# Mutating a minibinder against a response regulator domain

The binder covers a surface formed by a helix near the target's N-terminus and a neighbouring stretch near its C-terminus, where nonpolar side chains lie among polar and charged ones. The target is a response regulatory domain-containing protein from Azospirillaceae.

Target sequence: MTTILIIDDSQLARNMVSGMVRGARPDWFIVTAKNADDALEKVNDVVPDVAIVDFNMPGMDGLNLSCALHERFPALDISILTANVQDSIRRKVTDKGFRFVEKPITQDKMRELLATIA

Starting minibinder, 67 residues: SNYFFSADERLYYSIALFLEANVDRLTEEEVKEVVKAAAPYLPEEEKEEAIEYFVAYYRRAKRERAQ

Predicted complex (target, then binder):
């Protein structure tokens, strides 16, 4: 069973992303988190296989959170969502080995992403 | 699968489907009206966040269709 962790401080974004994942992968187990502290607490009880991480969050940003998650779960597939598509930010994300996705993610892009993560 | 959608997930998913099906016929102002009509029960501050989100979603979907 695949477990996906969705981390975003917007309840609307969490609902949108979880709805897209539920529609595309109904057999996946979805865990949502509203910030970095919430995400780090929840992964004490589950091992995530996939993470979709919002970049801009209060406190710990999504890149720093993703680095912490990767260190703890080396096999975790991490995608960072950001509205900021500057080359410098994209390079920081991809240099760490994380996927870079422009926010908001559309249903077509979500299906493409999930098919790649197989 | 479809039995585990929350009411909010279903609402927002339905808005996204409508916008994508009509992306070439809608203006941004019409997108705002669709969102207002679809979620009138939400507090005004939550409604504004939804409007901003779905306008951005519409712009993204329109750009993707142009490719």
């Amino acid at each position: 069973m695949t477990t996906i962790l969705i981390i975003d401080d917007s309840q609307l974004a969490r609902n949108m992303v979880s709805g897209m994942v539920r529609g595309a992968r109904p057999d996946w187990f979805i865990v949502t988190a509203k910030n970095a502290d919430d995400a780090l607490e929840k992964v004490n009880d589950v091992v995530p296989d996939v993470a979709i991480v919002d970049f801009n969050m209060p406190g710990m940003d999504g890149l720093n959170l993703s680095c912490a998650l990767h260190e703890r779960f080396p096999a975790l597939d991490i995608s960072i969502l950001t509205a900021n598509v500057q080359d410098s930010i994209r390079r920081k994300v991809t240099d760490k080995g994380f996927r870079f996705v422009e926010k908001p993610i559309t249903q077509d892009k979500m299906r493409e992403l999930l098919a790649t993560i197989a | 699968s479809n039995y585990f959608f929350s009411a909010d997930e279903r609402l927002y998913y339905s808005i996204a489907l409508f916008l994508e099906a009509n992306v070439d016929r809608l203006t941004e102002e019409e997108v705002k009206e669709v969102v207002k009509a679809a979620a009138p029960y939400l507090p005004e501050e939550e409604k504004e966040e939804a409007i901003e989100y779905f306008v951005a979603y519409y712009r993204r979907a329109k750009r993707e269709r142009a490719q």

Nothing here is measured in the laboratory: both structures and binding effects are computed.

In the starting model, the binder rests mainly on its helices 1 and 3. Its Tyr12, Tyr53, Phe54 and Tyr57 gather around target Met16, while its Glu9 pairs with target Arg22, and its Arg60 and Arg63 with target Glu102. Each mutant is made from, and compared with, the best binder so far, called the working design.

## Asp8→His

The complex formed with the Asp8→His binder is predicted to be far tighter than the starting one. Asp8, in helix 1, only grazes target Gln11 and Asn15, whereas the histidine ring lies against Asn15. In the binder's N-terminal loop, Asn2 also gains hydrogen bonds to target Arg22 and Ile30, although Tyr57 loses contact with target Pro104. The benefit may therefore come from both local packing and a better seated loop. This mutant becomes the working design.

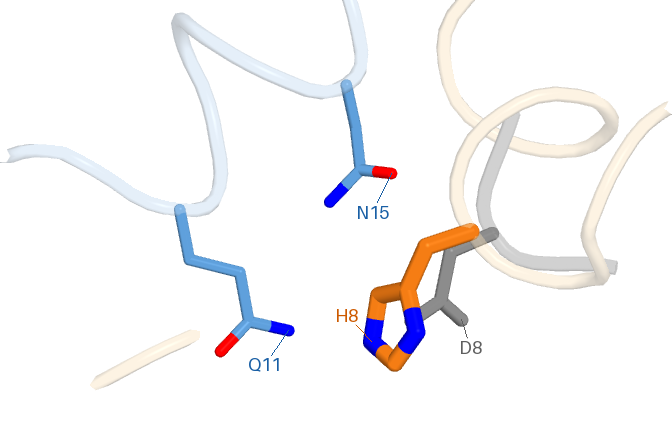
Asp8→His, with the old side chain in gray, the new one in orange, and target Gln11 and Asn15 in blue. The close-ups each come from a single predicted structure, whose polar contacts are dashed; the discussion ignores those that don't recur across predictions.

## Asn2→Val

If the binder takes on Asn2→Val, its engagement with the target is expected to be greatly impaired. Asn2 rests against target Phe29 and Ile30, hydrogen-bonds to the Ile30 backbone, and bonds to target Arg22 through its own backbone. Valine, whose branched side chain cannot hydrogen-bond, keeps none of these contacts. Binder Phe4 also loses its bond to Arg22, suggesting that the loop comes loose.

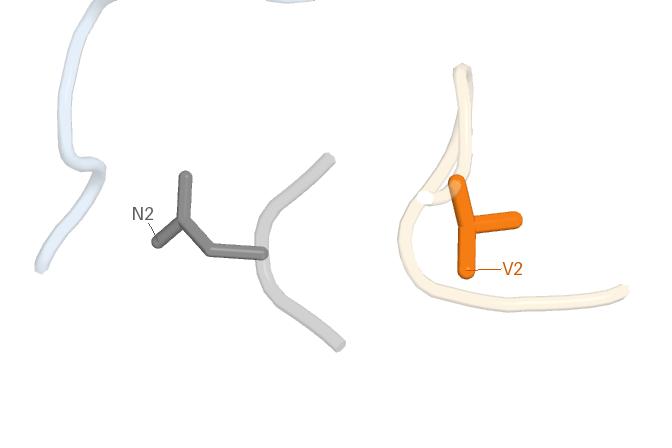
Asn2→Val, with the old binder laid onto the new pose.

## Asn2→Met/Tyr53→Trp/Tyr57→Val

This mutant's affinity is estimated to be far lower than that of the working design. Met2 exchanges the asparagine's contacts for packing against target Pro26. In helix 3, Trp53 keeps the tyrosine's partners, target Leu12, Ala13, Met16 and Pro104. Val57 reaches only Pro104, whereas Tyr57 spans target Met16, Met20, Ile105 and Thr106 and hydrogen-bonds to the Gln107 backbone. Positions 2 and 57 are the likelier causes, though their effects cannot be separated here.

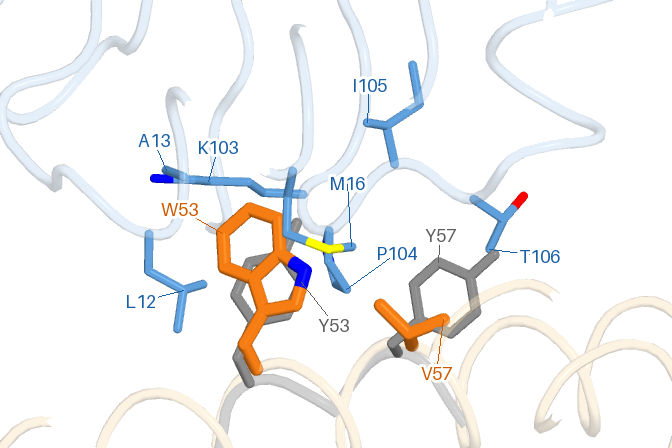
Tyr53→Trp/Tyr57→Val with target Leu12, Ala13, Met16 and Lys103 through Thr106.

## Tyr3→Ser/Arg25→Leu/Arg60→Gln

One would expect this mutant to bind far more weakly than the working design. Both loop positions contribute little directly: residue 3 only brushes the target, and residue 25 makes no lasting contact, before or after mutation. In helix 3, Gln60 still lies against target Glu102 and Thr106 but, being neutral, gives up the salt bridge to Glu102. That loss is easy to see, yet three simultaneous mutations cannot establish it as the cause.

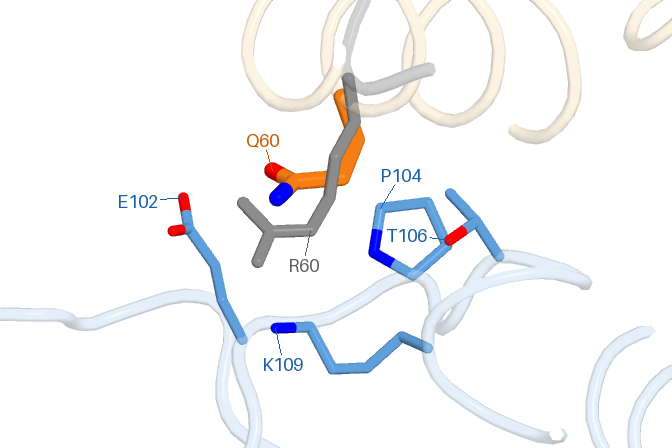
Arg60→Gln with target Glu102, Pro104, Thr106 and Lys109.

## Asn2→Glu

Against the working design, Asn2→Glu gives much weaker predicted binding. The loop residue's contacts with target Arg22, Phe29 and Ile30 disappear, and new packing between binder Tyr3 and target Pro26 does not compensate. Polarity alone appears insufficient: glutamate is longer than asparagine and lacks its hydrogen-donating amide.

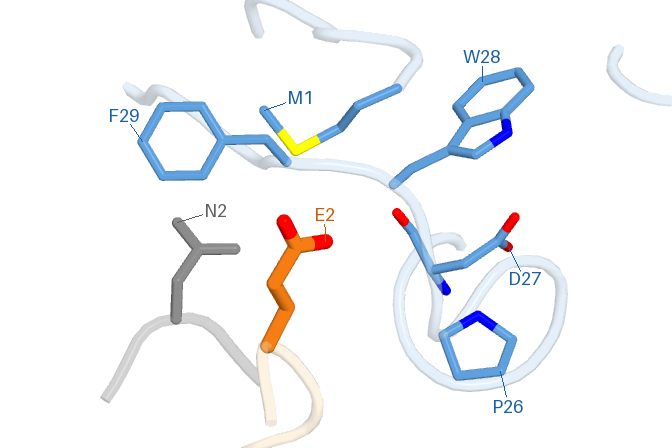
Asn2→Glu near target Met1 and Pro26 through Phe29, with the old binder laid onto the new pose.

## Phe4→Glu

The complex bearing Phe4→Glu is predicted to be about as tight as that of the working design. This loop position hydrogen-bonds to target Arg22 through its backbone, which glutamate supplies equally well. That probably explains why so different a side chain is tolerated. The mutation is not carried forward.

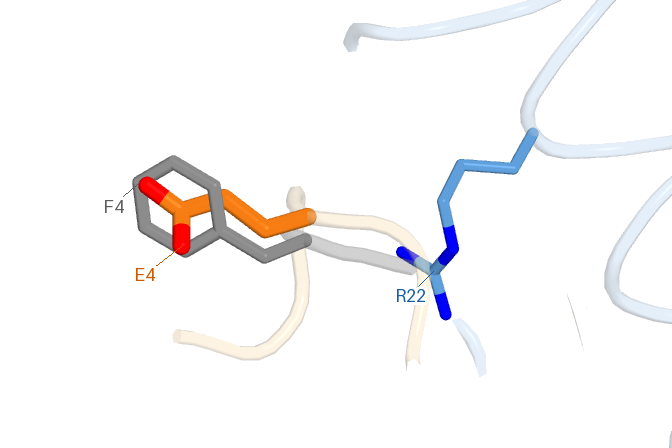
Phe4→Glu beside target Arg22.

## Asn2→Phe

With Asn2→Phe, the binder's engagement is expected to be severely impaired. The ring finds no stable partner in place of target Arg22, Phe29 and Ile30, and binder Glu9 loses its hydrogen bond to target Ser18. Branched, acidic and aromatic replacements all fare poorly, pointing to a specific role for the small amide.

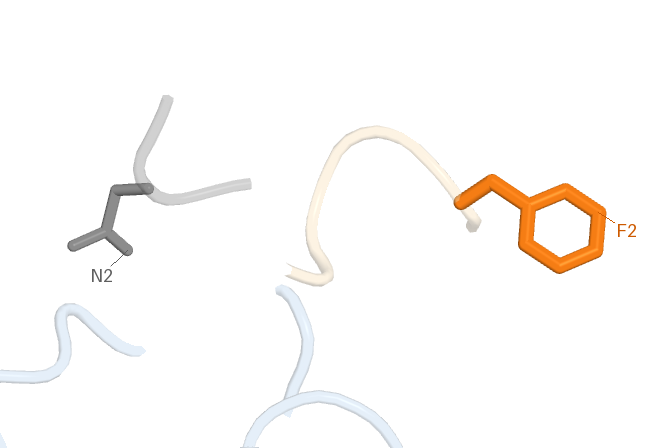
Asn2→Phe, with the old binder superimposed on the new pose.

## Phe5→Asp/Glu9→His/Phe54→Ile

The affinity of this mutant is estimated to be lower than the working design's. In the loop, Asp5 gives up the ring's packing against target Gly19 and Arg22. In helix 1, His9 meets target Gln11 and Asn15, forfeiting glutamate's hydrogen bond to Ser18 and salt bridge to Arg22. In helix 3, Ile54 scarcely reaches target Met16. The binder shifts, and new bonds from its Glu20 to the target backbone apparently cannot offset these losses and those at Asn2.

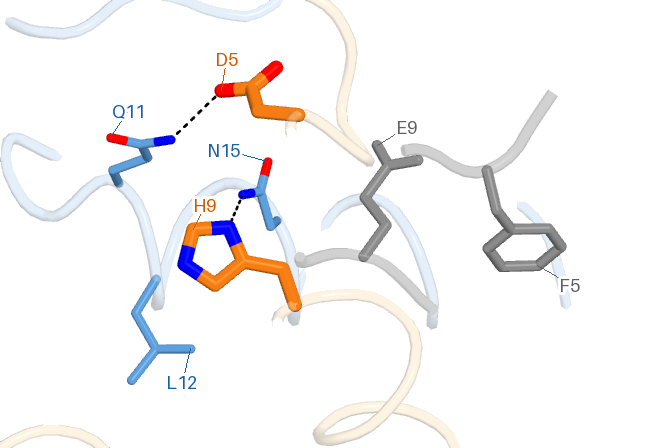
Phe5→Asp/Glu9→His near target Gln11, Leu12 and Asn15, with the old binder laid onto the new pose.

## Arg65→Val

One would expect Arg65→Val to bind more weakly than the working design. Arg65, at the end of helix 3, only skims target Asp108, and valine makes no persistent contact. Binder Ala16 also parts from target Met16. Lost electrostatic attraction or valine's low helix propensity could contribute, but the contacts do not settle the matter.

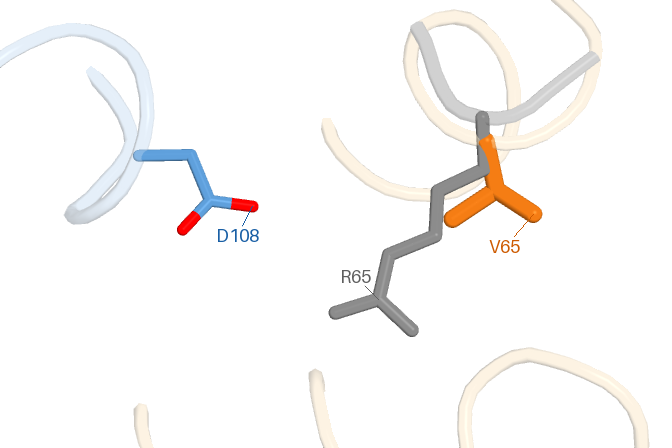
Arg65→Val near target Asp108.

## Tyr57→Arg

Compared with the working design, Tyr57→Arg is far weaker in predicted binding. This helix 3 tyrosine covers target Met16, Met20, Ile105 and Thr106 while bonding to the Gln107 backbone. A flexible, charged side chain plausibly suits that largely nonpolar patch poorly. The mutant cannot be placed reliably on the target, however, so its contacts are unknown.

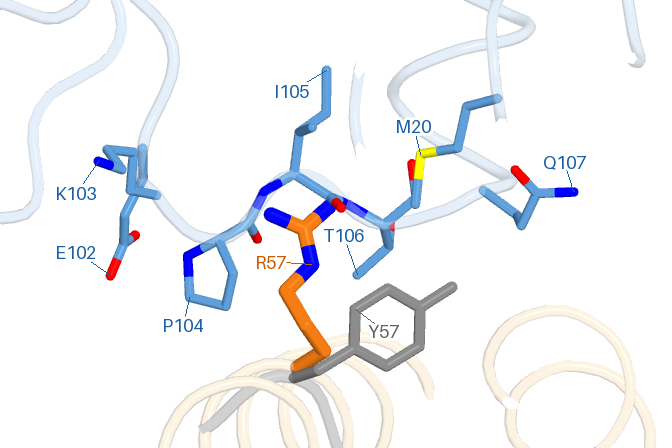
Tyr57→Arg laid onto the earlier design's pose, with target Met20 and Glu102 through Gln107.

## Tyr3→Lys/Phe4→Tyr/Phe54→Trp

The complex with this mutant is predicted to be far looser than with the working design. In the loop, residue 3 remains marginal and Tyr4 keeps the backbone bond to target Arg22. Trp54 still meets target Met16, but neighbouring Tyr53 loses target Ala13, and His8 loses target Asn15. The larger ring may disturb the aromatic cluster, or Tyr3 may matter more than its light contacts suggest.

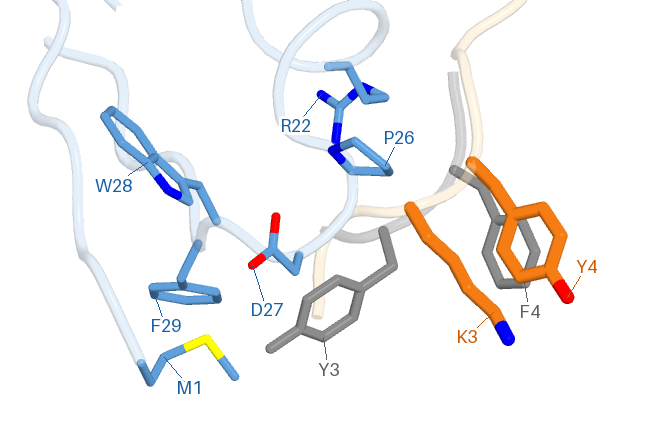
Tyr3→Lys/Phe4→Tyr with target Met1, Arg22 and Pro26 through Phe29.

## Glu20→Asp/Glu49→Pro/Glu64→Leu

If the binder takes on these mutations, its engagement is expected to be greatly impaired. In helix 1, the shorter Asp20 loses the salt bridge to target Arg111. In helix 3, Pro49 loses the hydrogen bond to target Ser10, and Leu64 trades one to target Thr106 for packing against Lys109. Each mutation removes a polar interaction, and proline may also distort the helix, so none can be singled out.

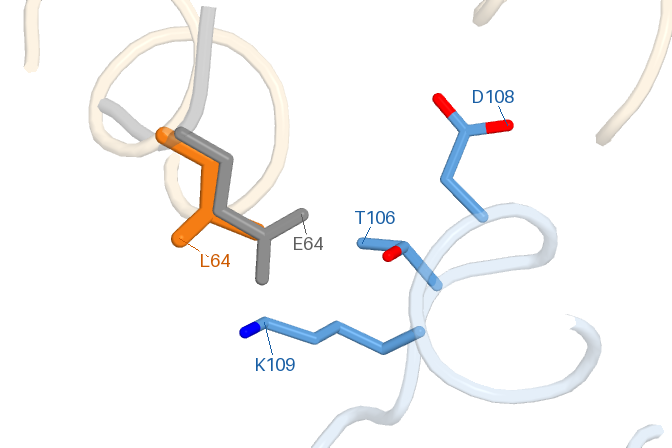
Glu64→Leu with target Thr106, Asp108 and Lys109.

## Tyr3→Ser/Leu19→Ile/Arg60→Gln

This mutant's estimated affinity is lower than that of the working design. Residue 19, in helix 1, has no steady partner in either form, and Gln60 again lacks the salt bridge to target Glu102. Ser3 hardly meets the target, and adjacent Asn2 lets go of target Phe29 and Ile30. Tyr3 may thus help position the loop, although no mutant tests it alone.

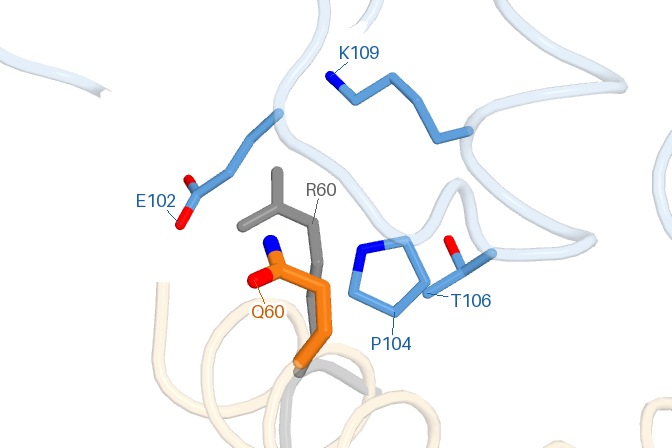
Arg60→Gln beside target Glu102, Pro104, Thr106 and Lys109.

## Ala16→Gly/Glu52→Arg/Arg60→Gln

One would expect this mutant to bind more tightly than the working design. In helix 1, Gly16 retains little of alanine's contact with target Met16. In helix 3, residue 52 has no steady partner before or after, and Gln60 keeps its packing without the salt bridge. Elsewhere, binder Glu20 exchanges its salt bridge to target Arg111 for hydrogen bonds to the backbone of Gln107 and Asp108, and Tyr57 regains target Pro104.

Removing a methyl group may let the helices settle differently, but no single mutation can be credited. The Arg60 salt bridge appears dispensable here, which casts more suspicion on Tyr3→Ser in the earlier Gln60 mutants. All three mutations enter the working design.

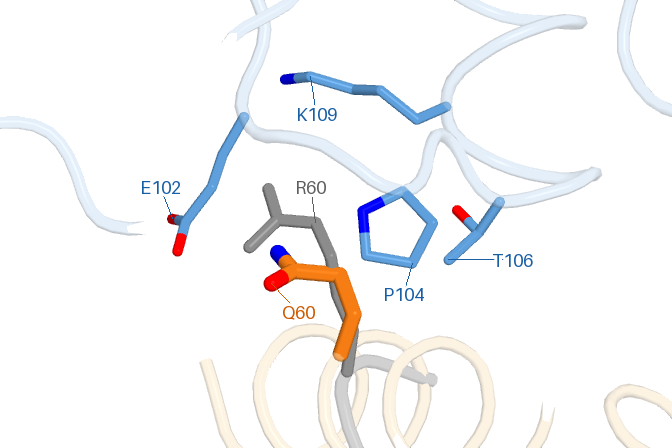
Arg60→Gln among target Glu102, Pro104, Thr106 and Lys109.

## Leu17→Ala

Against the new working design, Leu17→Ala gives weaker predicted binding. Leu17, in helix 1, leans on target Gln107, which alanine scarcely reaches. Binder Tyr13 gains a hydrogen bond to Gln107 but leaves target Gly23, and Asn2 loses its hydrogen bonds. Leucine's bulk may help maintain the wider pose.

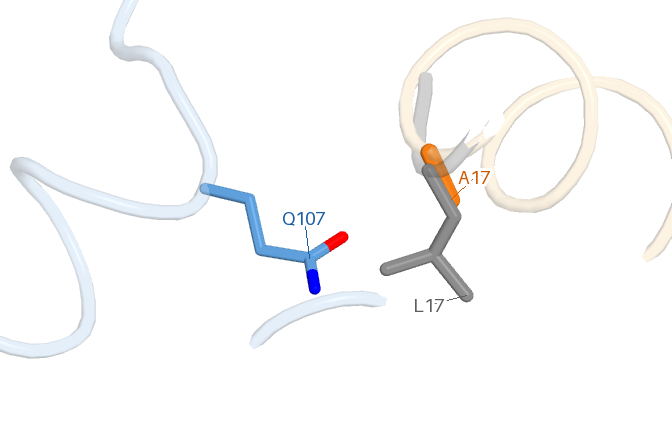
Leu17→Ala beside target Gln107.

## Ala7→Pro

The complex bearing Ala7→Pro is predicted to be about as tight as that of the working design. Neither residue holds a contact with the target. Position 7 lies at the start of helix 1, where proline's missing amide hydrogen probably costs little. The working design keeps alanine.

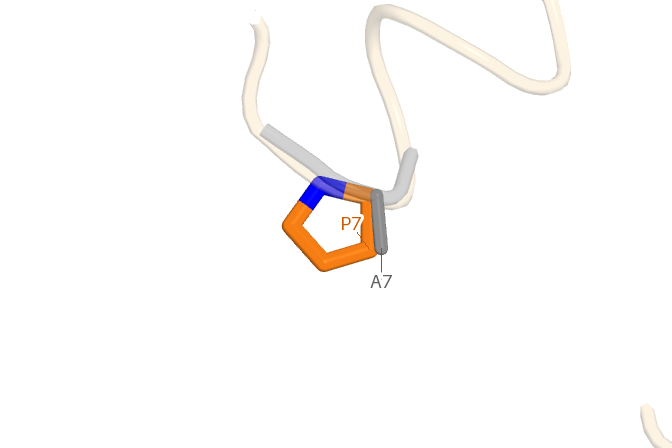
Close-up of Ala7→Pro.

## The resulting design

The best design carries Asp8→His/Ala16→Gly/Glu52→Arg/Arg60→Gln. It is predicted to bind far better than the starting binder, and its interface is modelled with confidence.

Final sequence: SNYFFSAHERLYYSIGLFLEANVDRLTEEEVKEVVKAAAPYLPEEEKEEAIRYFVAYYRQAKRERAQ

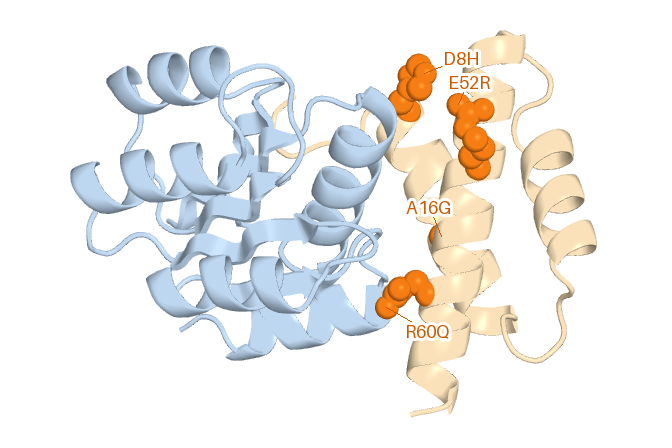
The whole final complex, with the target pale blue, the binder pale orange, and side chains that differ from the start as orange spheres.

## What this target wants from a binder

The predictions favor an aromatic centre, with binder Tyr12, Tyr53, Phe54 and Tyr57 around target Met16. Along the same target helix, they favor His8 against Asn15, an acidic residue 9 for Ser18 and Arg22, and rings at positions 5 and 13 over Gly19. At the edges, they favor the small amide of Asn2 for the target's Ile30 backbone, leucine's bulk at 17, and hydrogen-bonding glutamates at 20, 49 and 64. Single mutants support the choices at 2, 8, 17 and 57; the rest are inferred from contacts or combined mutations.

The predictions disfavor replacing Asn2, putting arginine at 57, trimming Leu17 or placing valine at 65, and they counsel caution with Tyr3. There is more freedom at position 4, which binds through its backbone, and at position 7, which lies outside the interface.